# Tuning a minibinder against a DUF4406 protein

The target is a DUF4406 domain-containing protein from Bacteroidales.

Target sequence: MKIYISLPISGHDIEQVEARCIFTAAMLQEQGHTPISPLELDHRDPEDYEAVIGTDITALLCCDAVYFCKDWETSRGCRLEYQAAKIYGKEIILEQ

Starting binder: NEAMLRRMFRFMQKNLRKRIARRRRRSGGSSREEDREYARNLTSLVMEPMLELIEEMEEEEAEQ

Predicted starting complex, target first:
């Protein structure tokens, strides 16, 4: 499956977010999936929040499933992505 | 299983190299020491959950 990785980014140490994405992507790829990391998307203007969210949602909608990392519920972006996954029938995978 | 862990290590290593290269481009040519420190920090952060996974796998094998 093509799986979008949803994790809290704002307010977190960027290196810790990068590490979490790298590990999660490796785990998903080993399970035979194609991981899609928001940190590797080509954001035209990273400071344009609306455009960033739009690009992230577009990538999510192109996936079969969404993998929600631990503590995703604390992030507005992750909560938005969760609703998008529900509405558009994407498989929802929650990190334990 | 060792084959799975080896594949995961290779994937993560490749990703780390991409992150370092991307960082160097953005900073306009960081020093070799700065790159090594970034790589060490990021590697340490990635290895924590990897070690937890290895321990979980060993526990599962012991229970079978």
């Amino acid at each position: 499956m093509k799986i979008y990785i949803s994790l809290p980014i704002s307010g977190h140490d960027i290196e810790q977010v990068e590490a979490r994405c790298i590990f999660t992507a490796a785990m998903l790829q080993e399970q035979g999936h194609t991981p899609i990391s928001p940190l590797e998307l080509d954001h035209r203007d990273p400071e344009d929040y609306e455009a960033v969210i739009g690009t992230d949602i577009t990538a999510l909608l192109c996936c079969d499933a969404v993998y929600f990392c631990k503590d995703w519920e604390t992030s507005r972006g992750c909560r938005l992505e969760y609703q998008a996954a529900k509405i558009y029938g994407k498989e929802i995978i929650l990190e334990q | 299983n060792e084959a799975m862990l080896r594949r995961m290590f290779r994937f993560m290593q490749k990703n780390l190299r991409k992150r370092i290269a991307r960082r160097r481009r953005r900073s306009g040519g960081s020093s070799r020491e700065e790159d090594r420190e970034y790589a060490r920090n990021l590697t340490s952060l990635v290895m924590e959950p990897m070690l937890e996974l290895i321990e979980e796998m060993e526990e599962e094998e012991a229970e079978q």

Every structure and binding outcome here comes from prediction, and none has been measured.

## The binder's second helix

Q: What happens when L45A and P49L enter helix 2 together?

A: The pair is predicted to improve binding greatly, and this mutant becomes the current lead. Binder Pro49 met only target Phe23, whereas Leu49 also reaches Ala19 and Arg20. Ala45 merely grazes Glu15 and Gln16, where leucine used to rest, while binder Asn41 and Leu42 settle against Glu15. Replacing a helix-straining proline with a longer hydrophobic side chain plausibly helps, though the two effects cannot be separated.

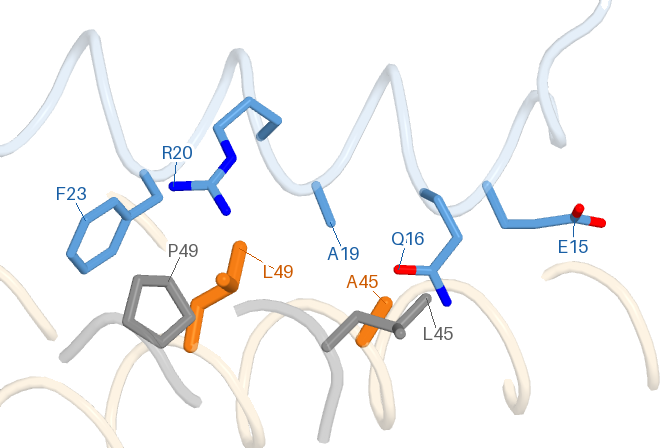
P49L and L45A near Glu15, Gln16, Ala19, Arg20 and Phe23, with old side chains gray, new ones orange and target residues blue. These views use one predicted model apiece and draw its polar contacts as dashes; some don't hold up in repeat predictions, and the text doesn't count them.

## Along the first helix

Q: How does N15K, in helix 1, fare?

A: It is expected to enhance affinity and is carried forward. Binder Asn15 lay against target Ile22. Lysine keeps that contact and extends to a salt bridge with Glu40. It probably suits the spot because its hydrocarbon stem can cover isoleucine while its charged tip meets the acid.

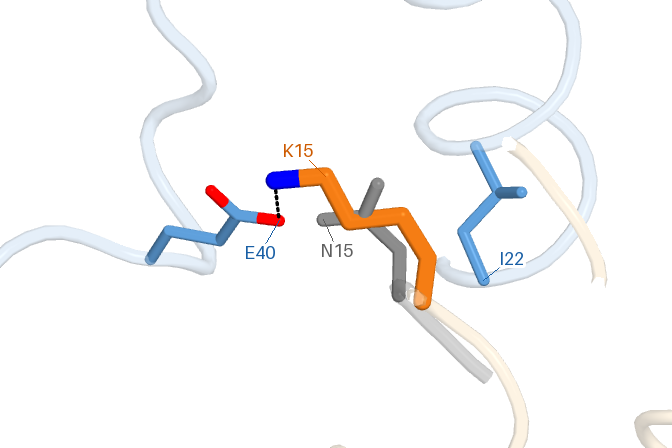
N15K with target Ile22 and Glu40.

Q: What does M8F do?

A: It is predicted to bind far worse, so Met8 stays. The binder's methionine fits against target Ala26, Met27 and Glu30, but with phenylalanine no reliable complex emerges. A rigid ring may not fit where a flexible chain does.

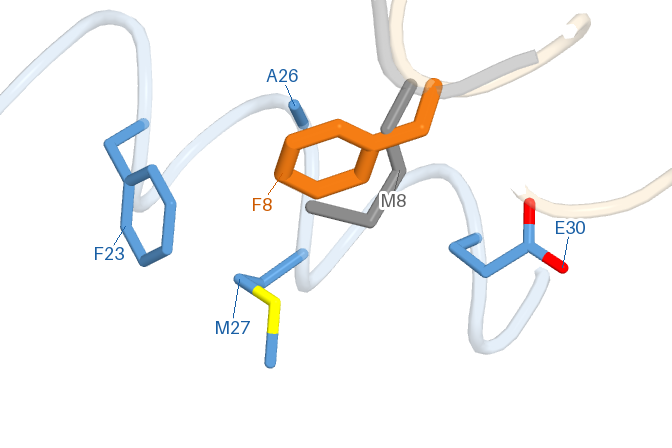
M8F with target Phe23, Ala26, Met27 and Glu30.

Q: What about N1S, F11Y and R19F together?

A: This mutant is a better predicted binder and takes over as the current lead. Binder Arg19 had a salt bridge to target Glu18 and a hydrogen bond to the Leu39 backbone. Phe19 instead lies across Glu18, Ile22, Leu39 and Glu40, while binder Arg22 picks up the salt bridge. Tyr11 covers Ala25, Ala26 and Gln29 as phenylalanine did, and position 1 makes no lasting contact either way. The broader packing at 19 is a plausible contributor, but it is not isolated.

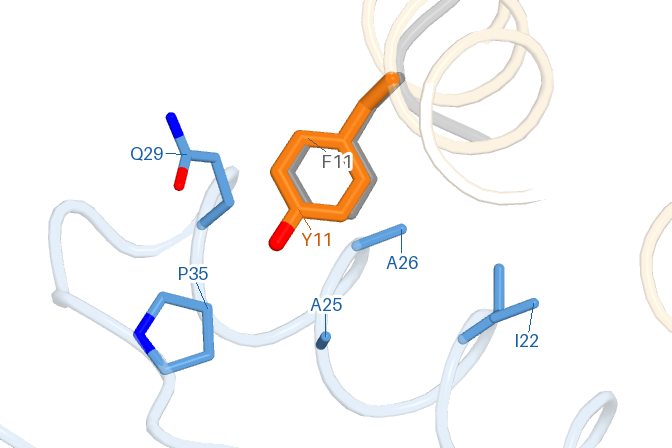
F11Y with target Ile22, Ala25, Ala26, Gln29 and Pro35.

## Around target Glu18, Ile22 and Phe23

Q: How do F19V and Y38F combine?

A: The predicted effect is negative, and neither is kept. Binder Val19 reaches only target Glu18, giving up Ile22, Leu39 and Glu40. In helix 2, Phe38 stays on Glu15 but loses Glu18, to which tyrosine's hydroxyl was hydrogen bonded. Either loss could matter.

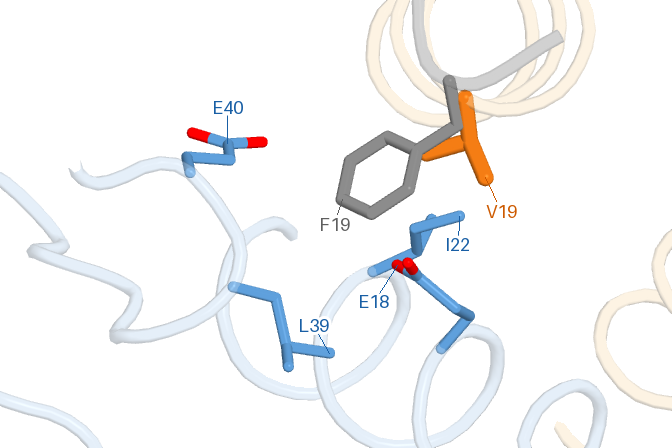
F19V with target Glu18, Ile22, Leu39 and Glu40.

Q: Does L16A make a difference?

A: Predicted binding is essentially unchanged, and the current lead stands. Leucine and alanine both just brush target Ile22, so this helix 1 side chain seems to add little to the interface.

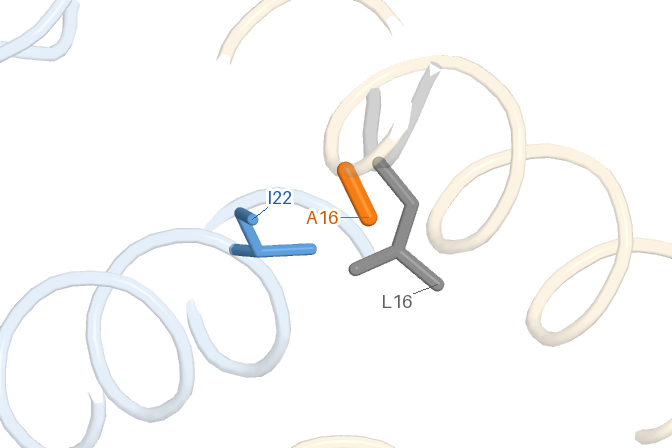
L16A with target Ile22.

Q: What follows from Y11F, V46W and M50T?

A: Together they are expected to reduce affinity sharply and are dropped. Binder Phe11 retains tyrosine's contacts and adds target Ile22. In helix 2, Trp46 lies on Ile22 and Phe23 instead of valine's Ala19 and Ile22, and position 50 remains at the fringe of Phe23. Tryptophan may be too bulky here, but the contacts do not clearly explain so large a loss.

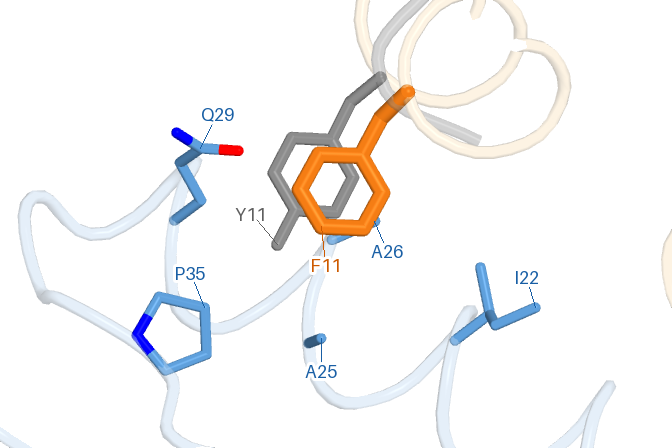
Y11F with target Ile22, Ala25, Ala26, Gln29 and Pro35.

Q: And Y11H alone?

A: It is predicted to impair binding, so Tyr11 remains. The binder's histidine still meets target Ala26 and Gln29 but loses Ala25. A smaller, more polar ring probably covers these alanines less well.

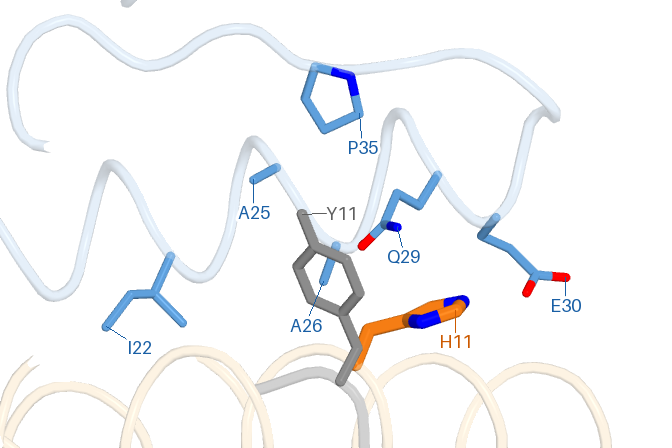
Y11H with target Ile22, Ala25, Ala26, Gln29, Glu30 and Pro35.

Q: What do M12R and L53I do?

A: The mutant is a much poorer predicted binder and is set aside. In the current lead, Met12 sits on target Ile22, Phe23 and Ala26, with Leu53 of helix 2 also on Phe23. The mutant has no dependable docked structure. Burying arginine's charge on this greasy patch would be costly, although isoleucine may share the blame.

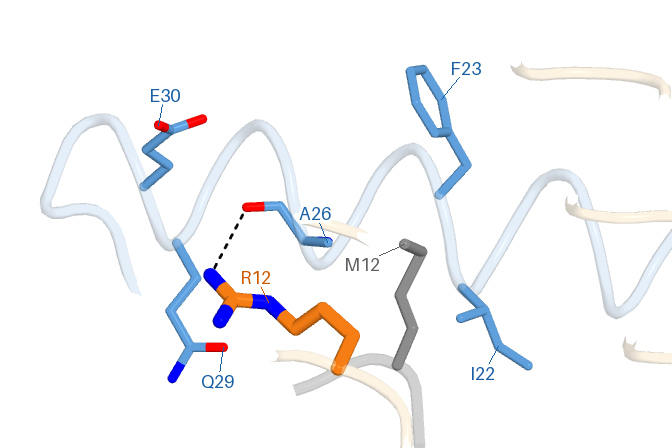
M12R with target Ile22, Phe23, Ala26, Gln29 and Glu30.

Q: How does L53N compare?

A: It is predicted to bind worse, and Leu53 is retained. Asparagine still touches target Phe23, while binder Arg7 stops packing against Glu30. A polar amide is probably a poorer partner than leucine for an aromatic face.

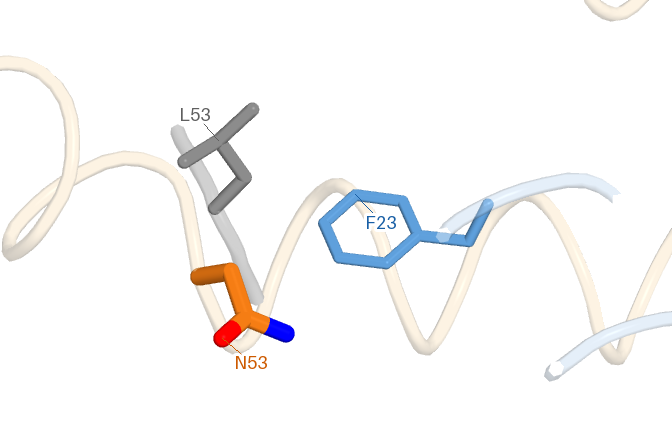
L53N with target Phe23.

## From target Glu30 to Leu39

Q: What is the effect of M4R, F19K and L49F?

A: They are expected to reduce affinity, leaving the current lead in place. Binder Lys19 hydrogen bonds to the target's Leu39 backbone but forfeits the ring's broad packing, and Arg22 loses its salt bridge to Glu18. Arg4 rests on Glu30 as methionine did, and Phe49 keeps leucine's partners. Position 19 changes most, making it the leading suspect.

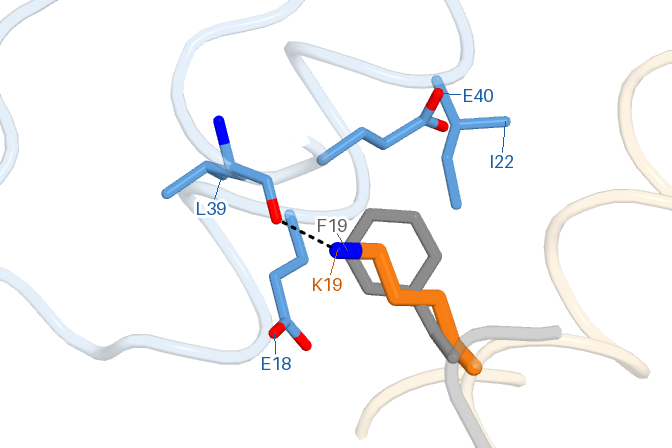
F19K with target Glu18, Ile22, Leu39 and Glu40.

Q: What happens with M12G and K18R?

A: The predicted effect is strongly negative, so both are discarded. Binder Gly12 only skims target Ile22, abandoning methionine's hold on Phe23 and Ala26. Arg18 gains just a glancing touch on Glu40, where lysine had no stable contact. Glycine likely leaves a hollow in the interface and may loosen helix 1.

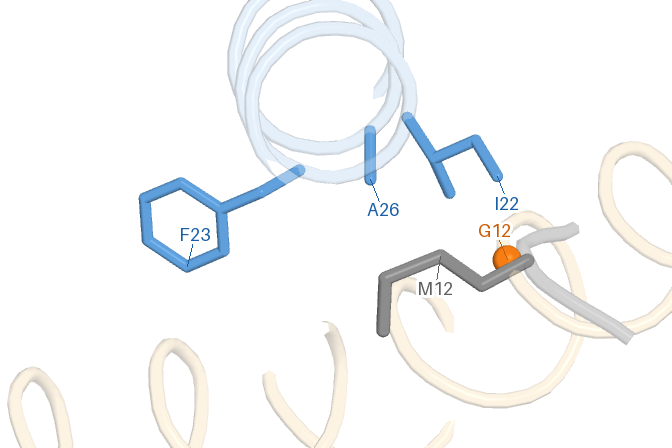
M12G with target Ile22, Phe23 and Ala26.

Q: How does Y11H behave alongside M4Y?

A: This pair is predicted to impair binding and is not adopted. Binder His11 now hydrogen bonds to target Glu30 but again misses Ala25, while Tyr4 takes over methionine's contact with Glu30. The new bond apparently cannot replace tyrosine's coverage at 11.

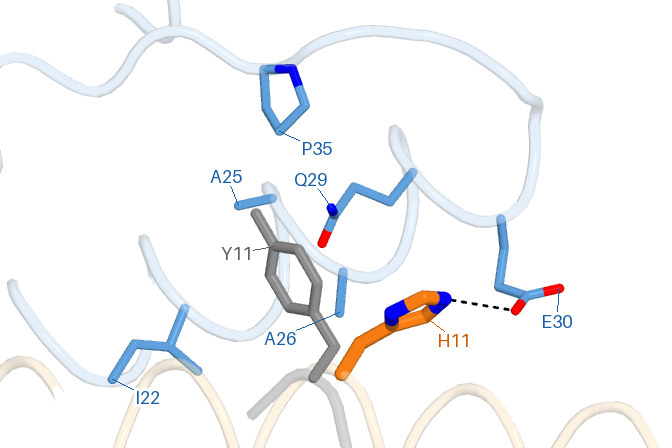
Y11H with target Ile22, Ala25, Ala26, Gln29, Glu30 and Pro35.

Q: What about R7N, M8V and S30M?

A: The mutant is predicted to bind much worse and goes no further. Binder Asn7 touches target Ala26 and trades arginine's salt bridge with Glu30 for a hydrogen bond. Val8 meets Phe23 in place of Ala26, Met27 and Glu30, and the loop residue at binder position 30 stays off the interface. Farther along, binder Arg22 loses both Glu18 and Leu39, suggesting that the shorter side chains let helix 1 shift.

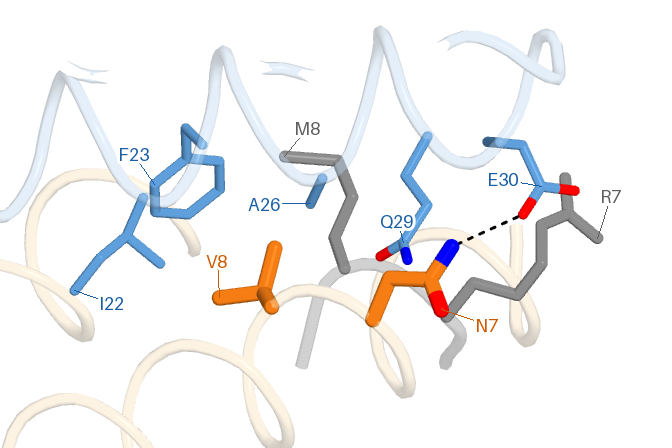
M8V and R7N with target Ile22, Phe23, Ala26, Gln29 and Glu30, with the old binder laid onto the new pose.

## Facing the target's Glu15 to Ala26 stretch

Q: How do Y11A and L42V fare?

A: They are predicted to impair binding severely, and neither is retained. Binder Ala11 hardly reaches target Ala26 and Gln29 and leaves Ala25 altogether. In helix 2, Val42 keeps Glu15 and Ala19 but loses Glu18, as does binder Arg22's salt bridge. Shrinking side chains on both helices probably thins the packing too much.

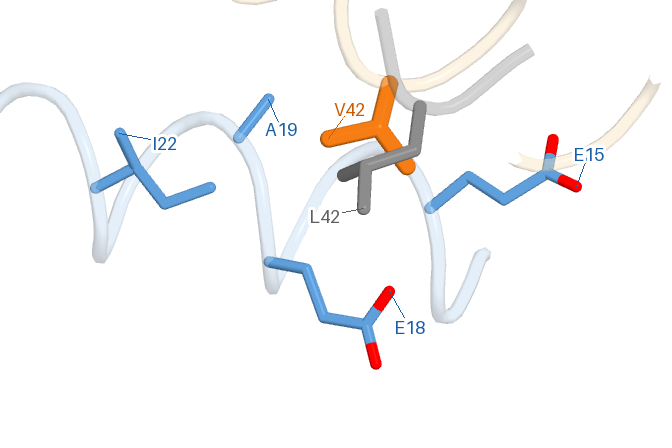
L42V with target Glu15, Glu18, Ala19 and Ile22.

Q: What does L42E do by itself?

A: It is expected to reduce affinity drastically, so Leu42 stays. The binder's leucine nestles against target Ala19 and the side chains of Glu15 and Glu18, whereas the mutant finds no convincing placement. A third carboxylate here would likely be repelled and partly stripped of water.

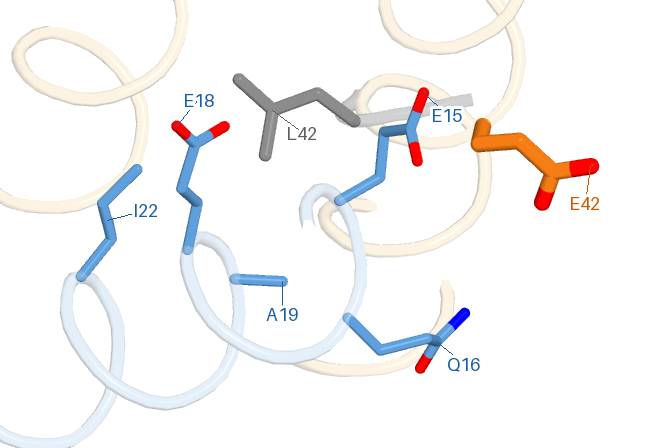
L42E with target Glu15, Gln16, Glu18, Ala19 and Ile22, with the mutant laid onto the earlier design's pose.

Q: What comes of F19Y with R32E?

A: The predicted effect is about neutral, and the current lead is kept. Binder Tyr19 holds target Glu18, Ile22 and Glu40, losing Leu39 but hydrogen bonding to Glu40, which may be an even trade. Position 32 in helix 2 has no persistent target contact with either charge.

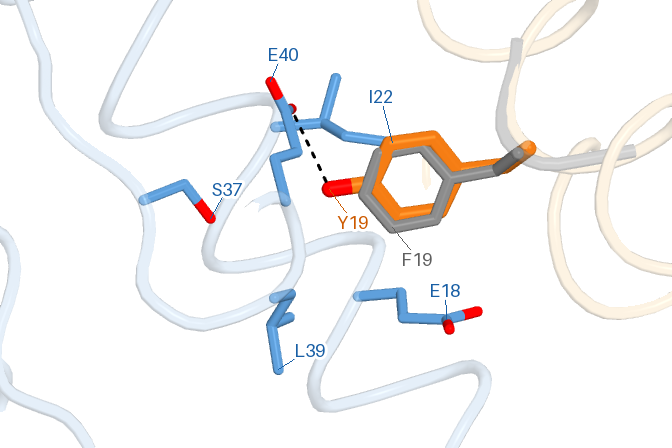
F19Y with target Glu18, Ile22, Ser37, Leu39 and Glu40.

Q: And F19Y with M12L and A45G?

A: Expected affinity stays much the same, so these are not carried forward. Binder Tyr19 makes the same trade, and Leu12 covers target Ile22, Phe23 and Ala26 just as methionine does. Gly45 faintly touches Ala19, where alanine already contributed little. Position 12 thus seems to accept another sizeable hydrophobic residue.

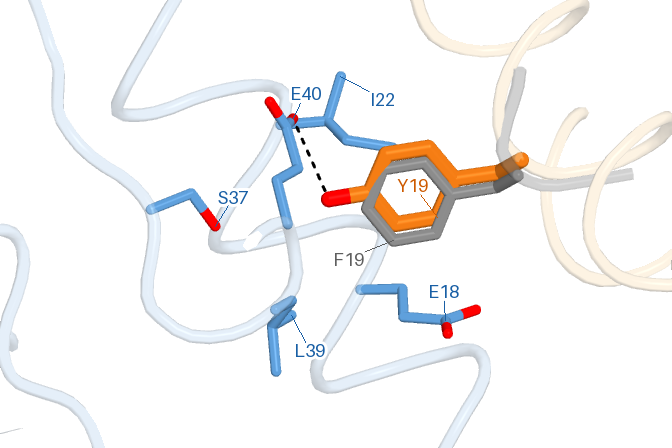
F19Y with target Glu18, Ile22, Ser37, Leu39 and Glu40.

## What this target wants

The best design carries N1S, F11Y, N15K, R19F, L45A and P49L. It has a confidently modelled interface and is predicted to bind far better than the starting binder.

Final sequence: SEAMLRRMFRYMQKKLRKFIARRRRRSGGSSREEDREYARNLTSAVMELMLELIEEMEEEEAEQ

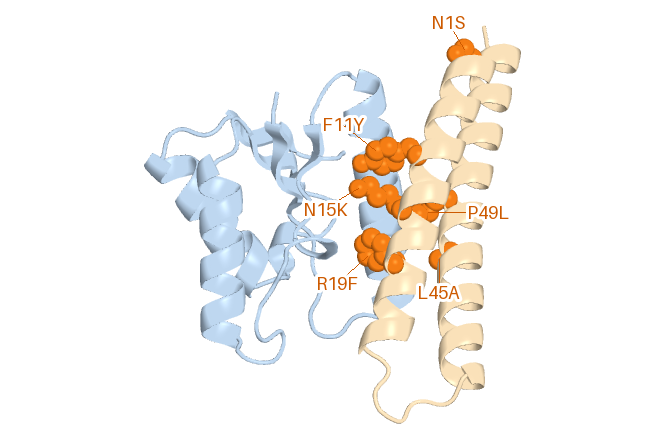
The final complex, with the target pale blue, the binder pale orange and side chains that differ from the start as orange spheres.

The predictions favor hydrophobic cover for the target helix bearing Ala19, Ile22, Phe23 and Ala26. From binder helix 1, that means flexible methionine at 8 and methionine or leucine at 12. From helix 2, it means leucines at 42, 49 and 53, with valine at 46. Large aromatic rings flank this core: tyrosine at 11 over target Ala25 and Gln29, and phenylalanine or tyrosine at 19 between target Ile22 and Glu40.

Around the rim, the favored design answers the target's glutamates. Binder Lys15 pairs with Glu40, Arg7 with Glu30 and Arg22 with Glu18, which also accepts a hydrogen bond from Tyr38. Of these, only Lys15 is tested alone. Binder position 16 tolerates alanine, and 45 can stay small.

Single mutants argue against phenylalanine at 8, histidine at 11, glutamate at 42 and asparagine at 53. With less certainty, combined mutants caution against charge or glycine at 12, tryptophan at 46, losing the ring at 11 or 19, and shortening the side chains at 7, 8 or 42.